Student: The target is a cystatin-B-like protein from Misgurnus anguillicaudatus.

Target sequence: MASNWSSEKEATPEIQEICNRMKPFAEGSVGLTFSVFIAKQYIFQFNEDTHKMKYSIRVQGQDYYIHLEVAKSPVEELKFINCLLPRTADDPLPHF

Starting nanobody, numbered sequentially along its chain: EVQLVESGGGLVQAGGSLRLSCVASGITLSDFILAWYRQPPGNERDWVATIVVDETFYADSVKGRFTVSRDNAKNTLYLQMNSLEPEDTATYYCWDFFHEIWGQGTLVTVSS

This is the structural model for those sequences.
Amino acid sequence: MASNWSSEKEATPEIQEICNRMKPFAEGSVGLTFSVFIAKQYIFQFNEDTHKMKYSIRVQGQDYYIHLEVAKSPVEELKFINCLLPRTADDPLPHF
Amino acid sequence: EVQLVESGGGLVQAGGSLRLSCVASGITLSDFILAWYRQPPGNERDWVATIVVDETFYADSVKGRFTVSRDNAKNTLYLQMNSLEPEDTATYYCWDFFHEIWGQGTLVTVSS
């Protein structure tokens, strides 16, 4: 079972939509409210056996960057995994 | 109204080729995860191929024979199927991962 992460991609409106759906979960996990939550770049991993997608997304906040980790499969809804902050624009997106 | 409509199916002899199309309306396909699945008669729906932005993934049974692509200007997903075998006989569906929308399917029959 080989699963490689993609190169960095620029965020799209669809990636921003993922971030918007997951924002309340990210806020709850760290006890904060994000007034700025703009997707910038992402990487993904697609598992050819389970068809599970994992996304690691660089999100621009007001004073720092946030790394947002989310997953989805054909049989599961979009799921919040983790939220890492504070990050800088230069911090590499995590593999998870 | 959001819809995916597949076309291009038909009867073809083994060794032949077909190109399937999936046209979206009410949504833009350009940046989402798009996939082809197929359902052989009397069987479960099987994964065929997935495209994410510029990366493509294929089931082992179709690697080297099938190519998925998309044309963002036409809001259309394609499946080029070459070297068709009777085992490829199925109804082929396109699928938009995040909107969780299936098309109605297009039947491909491969005769020996």

Every structure and change in binding here is a prediction, not a measurement.

The binder's F97, in CDR3, rests against target M53, K72 and S73. Does the F97M variant retain less affinity than the starting design?

Tutor: Yes, it is predicted to retain less, so the start remains the parent. Its placement on the target is uncertain, but a flexible methionine may fill this site less well than a ring.

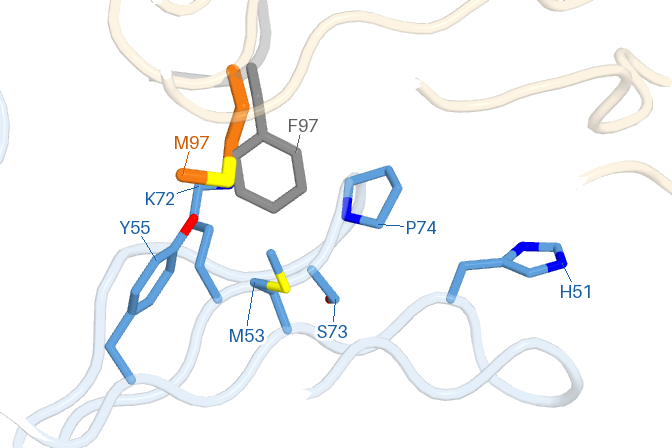
F97M near target M53, K72 and S73, with the old side chain gray, the new one orange and target residues blue. In every panel, a dashed line is a polar contact in that particular model; a bond that most other predictions lack is treated as absent in the text.

Student: Binder F57, in CDR2, touches target F44, F46 and E48, while F98 in CDR3 meets target I18. True or false: F57L with F98L would boost affinity.

Tutor: False; predicted affinity goes down. No reliable pose emerges. Leucine keeps the hydrophobic character but offers less surface, which could matter at either position.

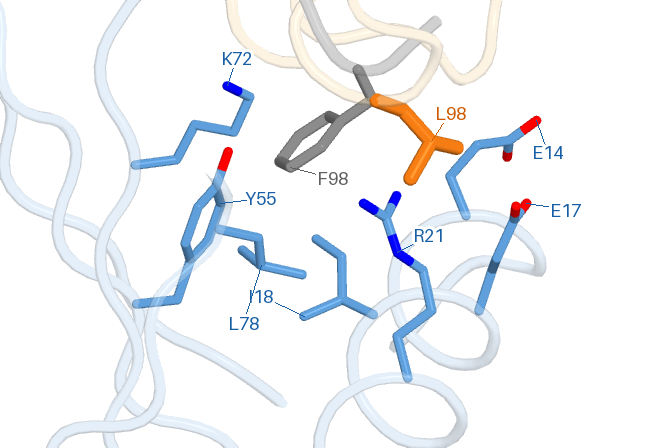
F98L near target E14, E17 and I18.

Student: Binder E55, in CDR2, touches target S6 and F44 and forms a salt bridge with K9. Combine E55Y with F97L and F98Y at those CDR3 rings: gain, loss, or wash?

Tutor: A predicted loss, with the new contacts unresolved. Tyrosine cannot keep the salt bridge, but any of the substitutions could be responsible.

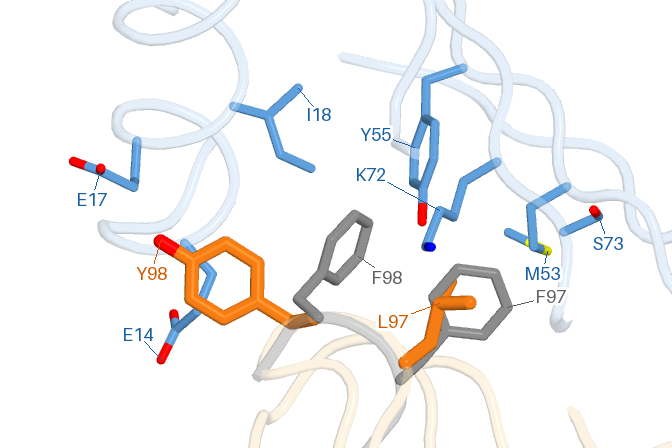
F97L and F98Y near target I18, M53 and K72.

Student: F57E with F98M replaces the binder's rings beside target F46 and I18. Does this variant retain less affinity than the parent?

Tutor: Yes, far less is predicted, and the parent stays. There is no dependable structure, though a carboxylate would plausibly be unwelcome beside the target's phenylalanines and acidic E48.

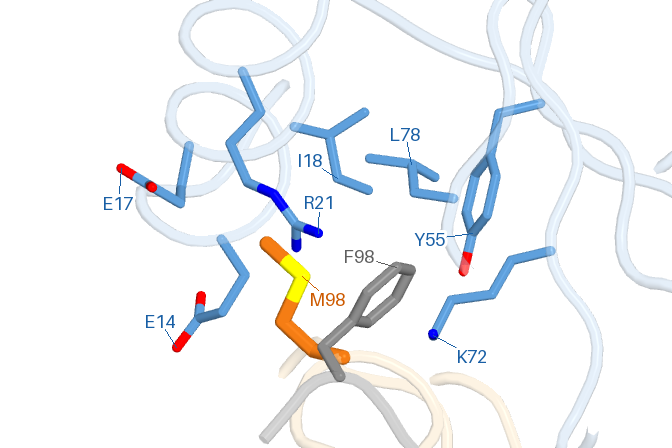
F98M near target E17, I18 and R21.

Student: Binder F32, in CDR1, lies against E14 on the target's helix. True or false: F32V would boost affinity.

Tutor: True, predicted affinity goes up, and this becomes the parent. Valine still touches E14, which now hydrogen-bonds to binder S30 and the D31 backbone; D31 also bonds to target T12. The smaller side chain may let CDR1 settle against the helix, outweighing the loss of the salt bridge to target K9 and some packing against F44 and F46.

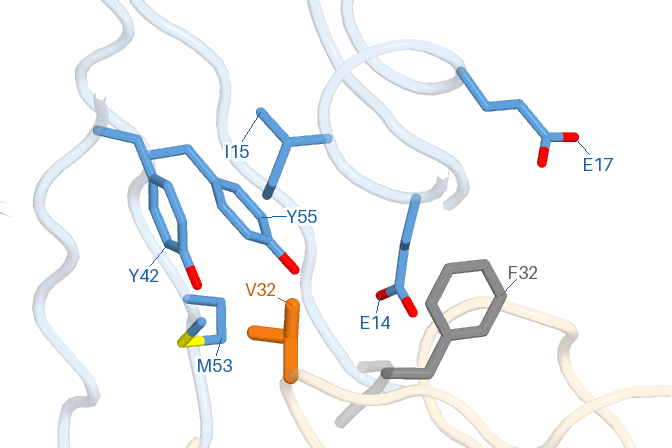
F32V near target E14, I15 and Y55.

Student: In this parent, CDR2's V53 contacts target K9 and F44, and binder F97 contacts target M53, K72, S73 and P74. Quick check on V53T with F97M: gain, loss, or wash?

Tutor: A computed loss. Threonine gains a hydrogen bond to target Y42 but leaves F44, and methionine no longer reaches target M53. Lost hydrophobic packing at either site could explain it.

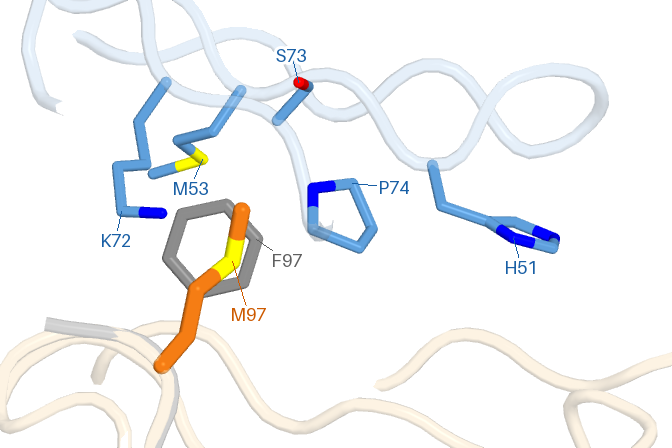
F97M near target M53, S73 and P74.

Student: Binder T50, in CDR2, sits against target F46. Does T50I retain less affinity than the parent?

Tutor: Yes, it is expected to retain less. Isoleucine still meets F46, but binder S30 and D31 lose hydrogen bonds to target E14 and T12. The extra bulk may shift the binder at CDR1's expense.

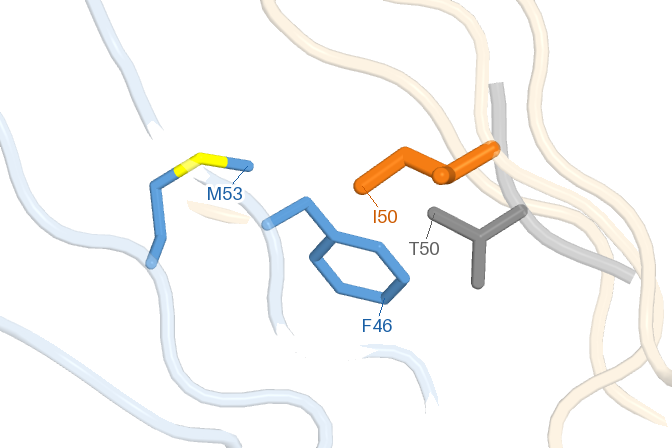
T50I near target F46 and M53.

Student: Binder F57 now touches target F46 and E48. True or false: F57I would boost affinity.

Tutor: False; modelled affinity goes down. Isoleucine keeps both partners, yet those same CDR1 hydrogen bonds disappear, suggesting that the whole binder sits differently.

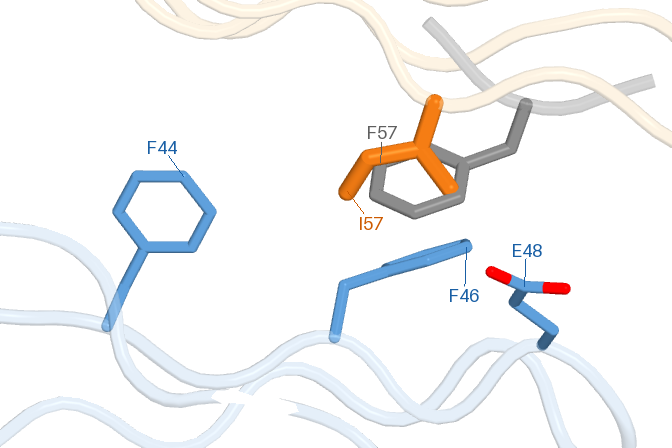
F57I near target F44, F46 and E48.

Student: In CDR3, F98 lies along target E14, E17, I18 and R21, and E100 forms a salt bridge with target K72, close to E77. F98K with E100K: gain, loss, or wash?

Tutor: A large predicted loss, with no trustworthy pose. Removing the ring from the helix and putting a positive charge beside K72 could both hurt, despite the acidic residues nearby.

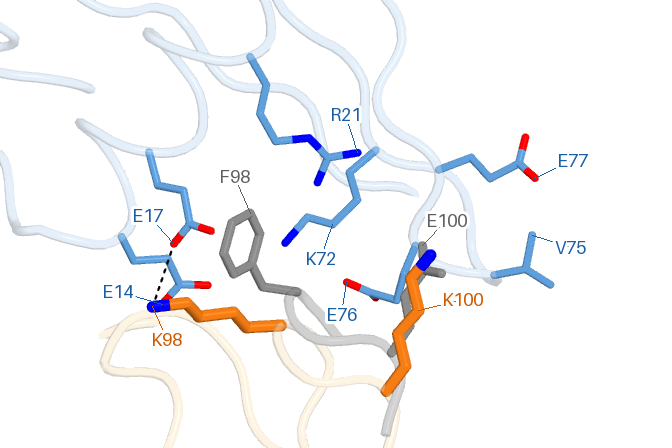
F98K and E100K near target E17, R21, K72 and E77.

Student: Binder S30, in CDR1, hydrogen-bonds to target E14. Does S30G retain less affinity than the parent?

Tutor: Yes, far less in the prediction. Glycine has no hydroxyl to offer, and neighbouring D31 also loses its bonds to target T12 and E14. Serine seems to hold a small polar network together.

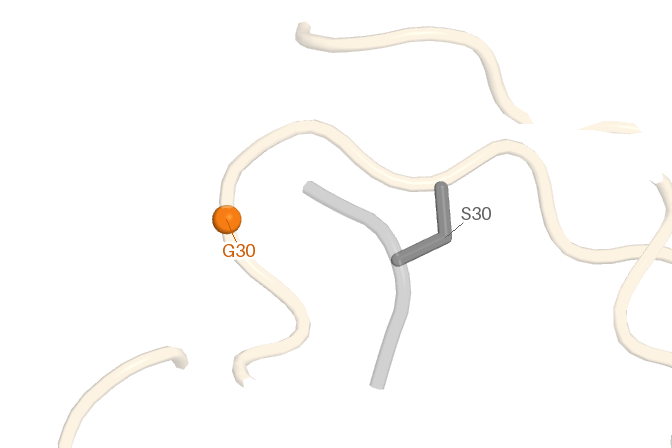
S30G, with the old binder laid onto the new pose and no target residue near enough to draw.

Student: Binder V53 touches target K9 and F44, binder E55 touches F44, and CDR3's W95 grazes target P74. True or false: V53A, E55D and W95F together would boost affinity.

Tutor: True, computed affinity goes up, and all three carry forward. A53 stays against K9, D55 forms a salt bridge with it, and F95 rests on P74. The binder's framework W47 also gains target F46 and E48. Smaller side chains may allow a closer fit, though no single substitution can take the credit.

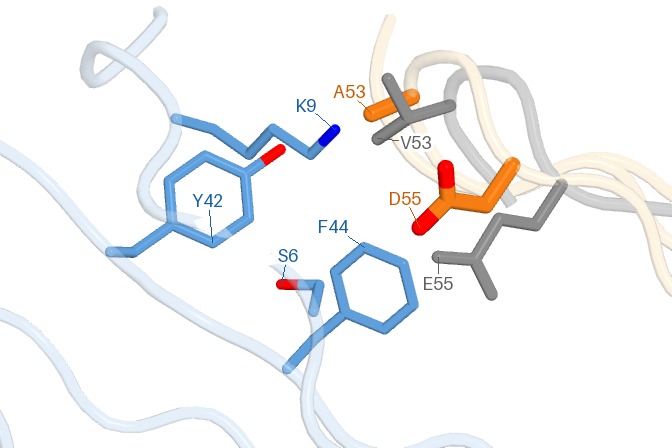
V53A and E55D near target K9, Y42 and F44.

Student: Binder I33, in CDR1, contacts target F46 and M53, and binder F57 covers target F44, F46 and E48. I33G with F57I: gain, loss, or wash?

Tutor: A large predicted gain, making this the parent. G33 only brushes target M53 and Y55, while I57 meets target S3 and F44. New hydrogen bonds join the binder's V32 backbone to target Y55 and its framework Y37 to target H51. Removing the side chain at 33 may let the surfaces approach. F57I alone hurts in an earlier parent, so it either depends on context or is carried by I33G.

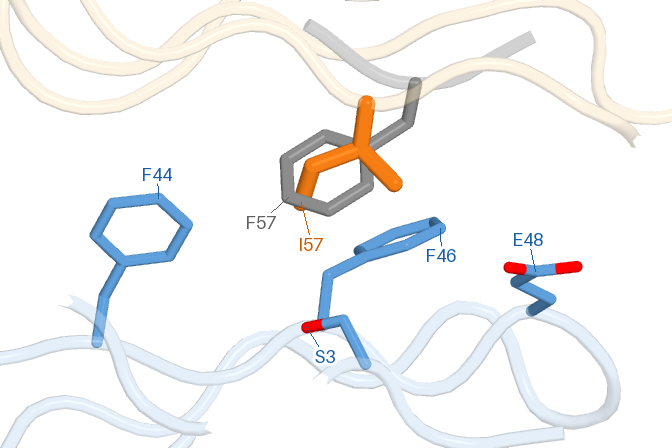
F57I near target S3, F44 and F46.

Student: Binder T50 now only skims target F46 and M53. Does T50V retain less affinity than the parent?

Tutor: No, it is predicted to retain about the same, so threonine stays. Valine, similar in size, makes fuller contact with both, but binder F97 leaves F46 and I57 leaves target S3, perhaps cancelling the benefit.

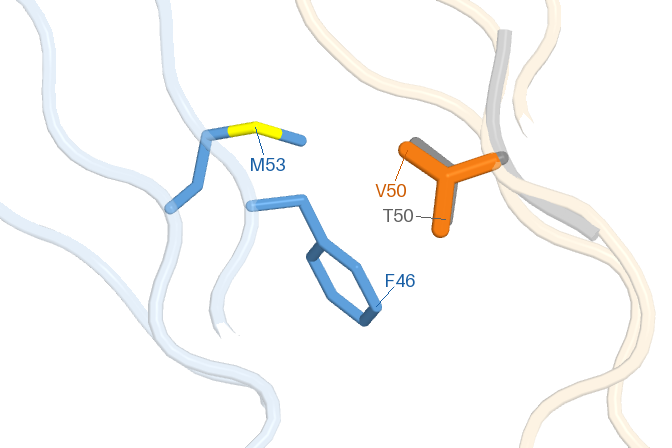
T50V near target F46 and M53.

Student: Binder D55 pairs with target K9 and touches F44, while binder F97 meets target F46, M53, S73 and P74. True or false: D55E with F97W would boost affinity.

Tutor: False; predicted affinity falls sharply. Glutamate keeps the salt bridge and tryptophan loses only S73, so the contacts do little to explain such a drop. Either larger side chain might strain a close fit.

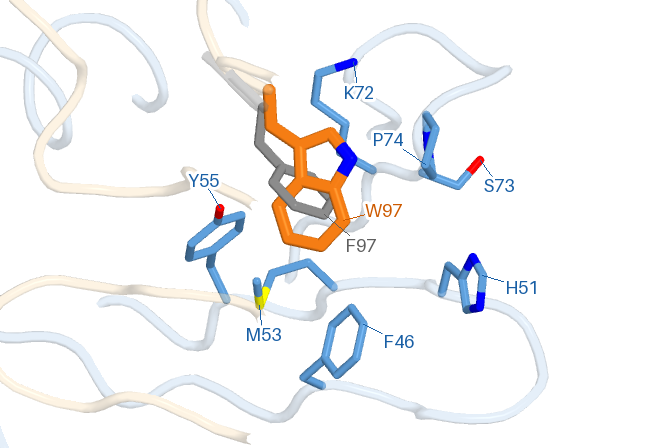
F97W near target F46, M53, S73 and P74.

Student: Binder S30 bonds to target E14, which CDR3's H99 grazes, and binder F95 rests on target P74. S30G, F95S and H99F: gain, loss, or wash?

Tutor: A large computed loss. Glycine gives up the hydrogen bond, and neither S95 nor F99 keeps a stable hold on the target. S30G is a likely contributor, given its earlier effect alone, and uncovering P74 may add to the cost.

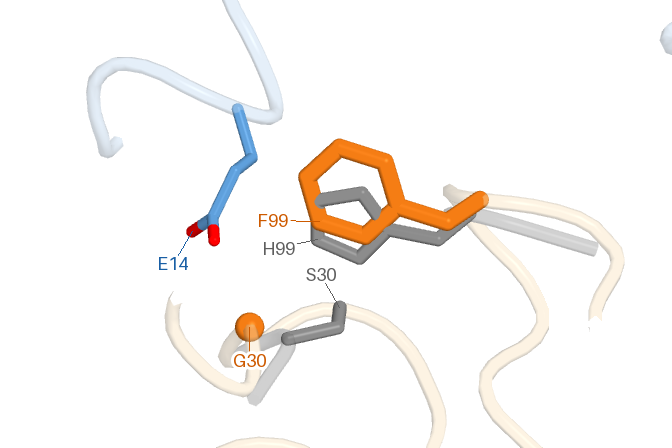
S30G and H99F near target E14.

Student: Binder V32 contacts target E14, I15 and Y55, while binder A53 and D55 both meet target K9. Does a variant with V32L, A53E and D55H retain less affinity?

Tutor: Yes, far less is expected. Leucine additionally reaches target I18 and glutamate hydrogen-bonds to target Y42, but positions 53 and 55 both leave K9, and binder D31 leaves target T12. The new contacts apparently cannot make up for those losses, which include the salt bridge.

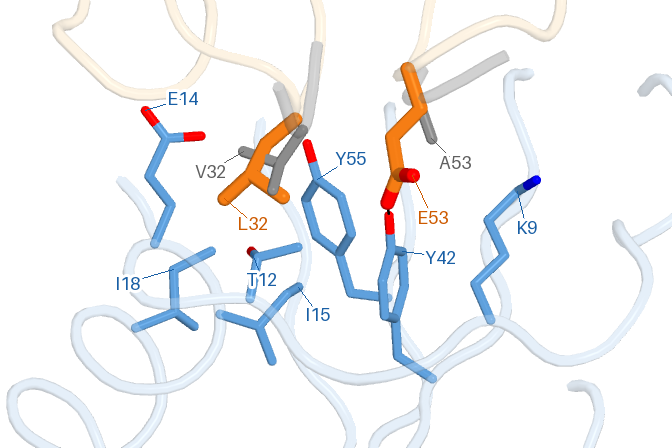
V32L and A53E near target K9, I18, Y42 and Y55.

Student: Binder T50 skims target F46 and M53, F98 lies on the target's E14, E17 and I18, and E100 touches its K72. True or false: T50Q, F98L and E100W would boost affinity.

Tutor: False; modelled affinity drops steeply. Glutamine touches F46, leucine keeps the helix contacts, and tryptophan spreads along target P74 to E77, bonding to the backbone of S73 and P74. These contacts don't explain the drop, although binder F97 losing F46 may contribute.

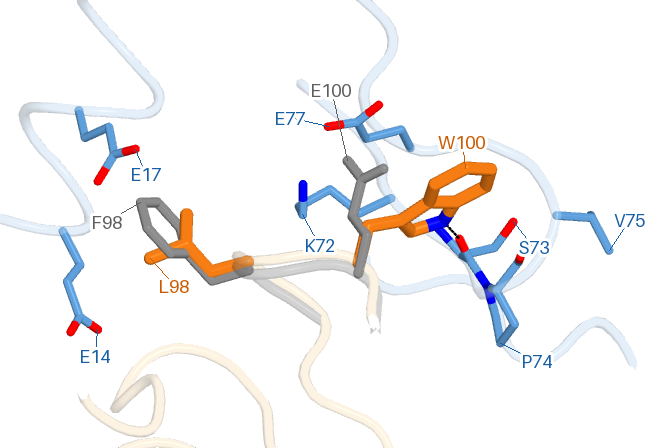
F98L and E100W near target E14, E17, K72 and P74.

Student: S30D replaces the binder's serine that bonds to target E14. Gain, loss, or wash?

Tutor: A predicted loss. Aspartate touches E14 without the hydrogen bond, and binder D31 loses its bonds to target T12 and E14. Swapping a donor for a negative charge probably suits this glutamate poorly.

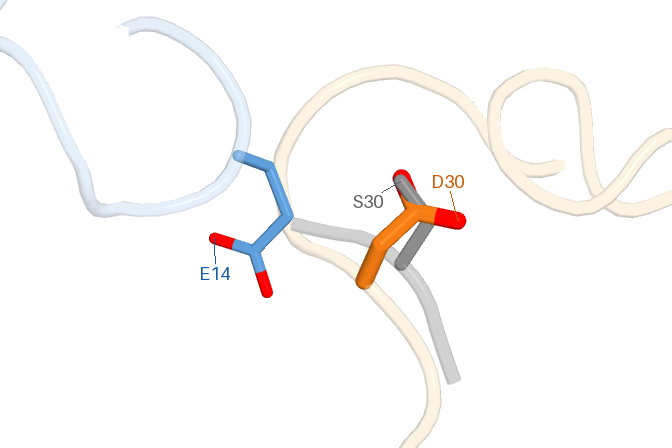
S30D near target E14.

Student: Binder L29, in CDR1, makes only glancing contact with target E14. Does L29F retain less affinity than the parent?

Tutor: Yes, it is predicted to retain less. The ring finds no lasting contact, and binder S30 and D31 lose their hydrogen bonds to the target. Leucine may help shape the loop that presents them.

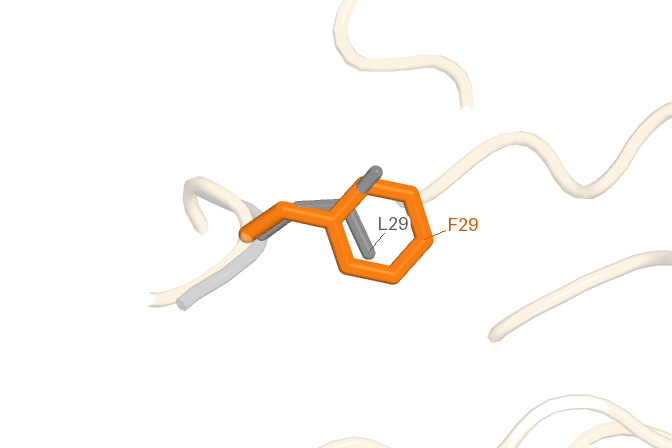
L29F, with no target residue near enough to draw.

Student: Which design comes out best overall?

Tutor: The one carrying F32V, I33G, V53A, E55D, F57I and W95F. It is predicted to bind far better than the start, with a confidently modelled interface.

Its sequence: EVQLVESGGGLVQAGGSLRLSCVASGITLSDVGLAWYRQPPGNERDWVATIVADDTIYADSVKGRFTVSRDNAKNTLYLQMNSLEPEDTATYYCFDFFHEIWGQGTLVTVSS

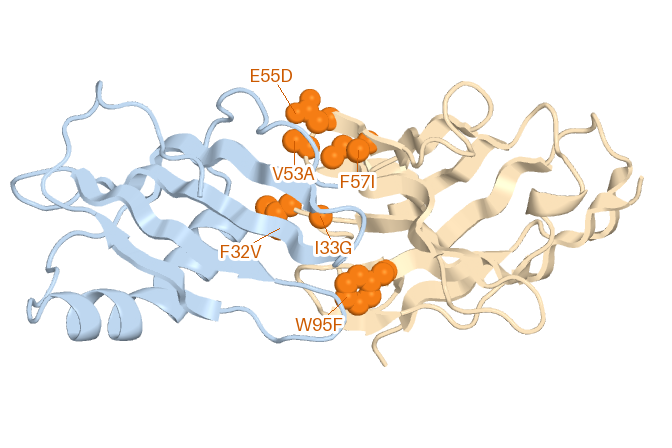
The final complex, with the target pale blue, the binder pale orange and side chains that differ from the start as orange spheres.

Student: What does this target want from a binder?

Tutor: The predictions favor a CDR1 that hydrogen-bonds to target T12 and E14 through S30 and D31, with leucine before them and compact V32 and G33 after, the V32 backbone reaching target Y55. In CDR2 they favor a small A53 and a short, acidic D55 beside target K9, with hydrophobic V52 and I57 against target F44. In CDR3 they favor phenylalanines: F95 on target P74, F97 on target F46 and M53, and F98 along the helix. Framework Y37 and W47 meet target H51. Of the substitutions kept, only F32V shows its benefit alone.

The predictions argue against glycine or aspartate at binder position 30, a ring at 29, anything bulkier than threonine or valine at 50, and replacing F97. Less certainly, because the substitutions come in groups, they also argue against replacing F98 or E100, or removing the charge at 55.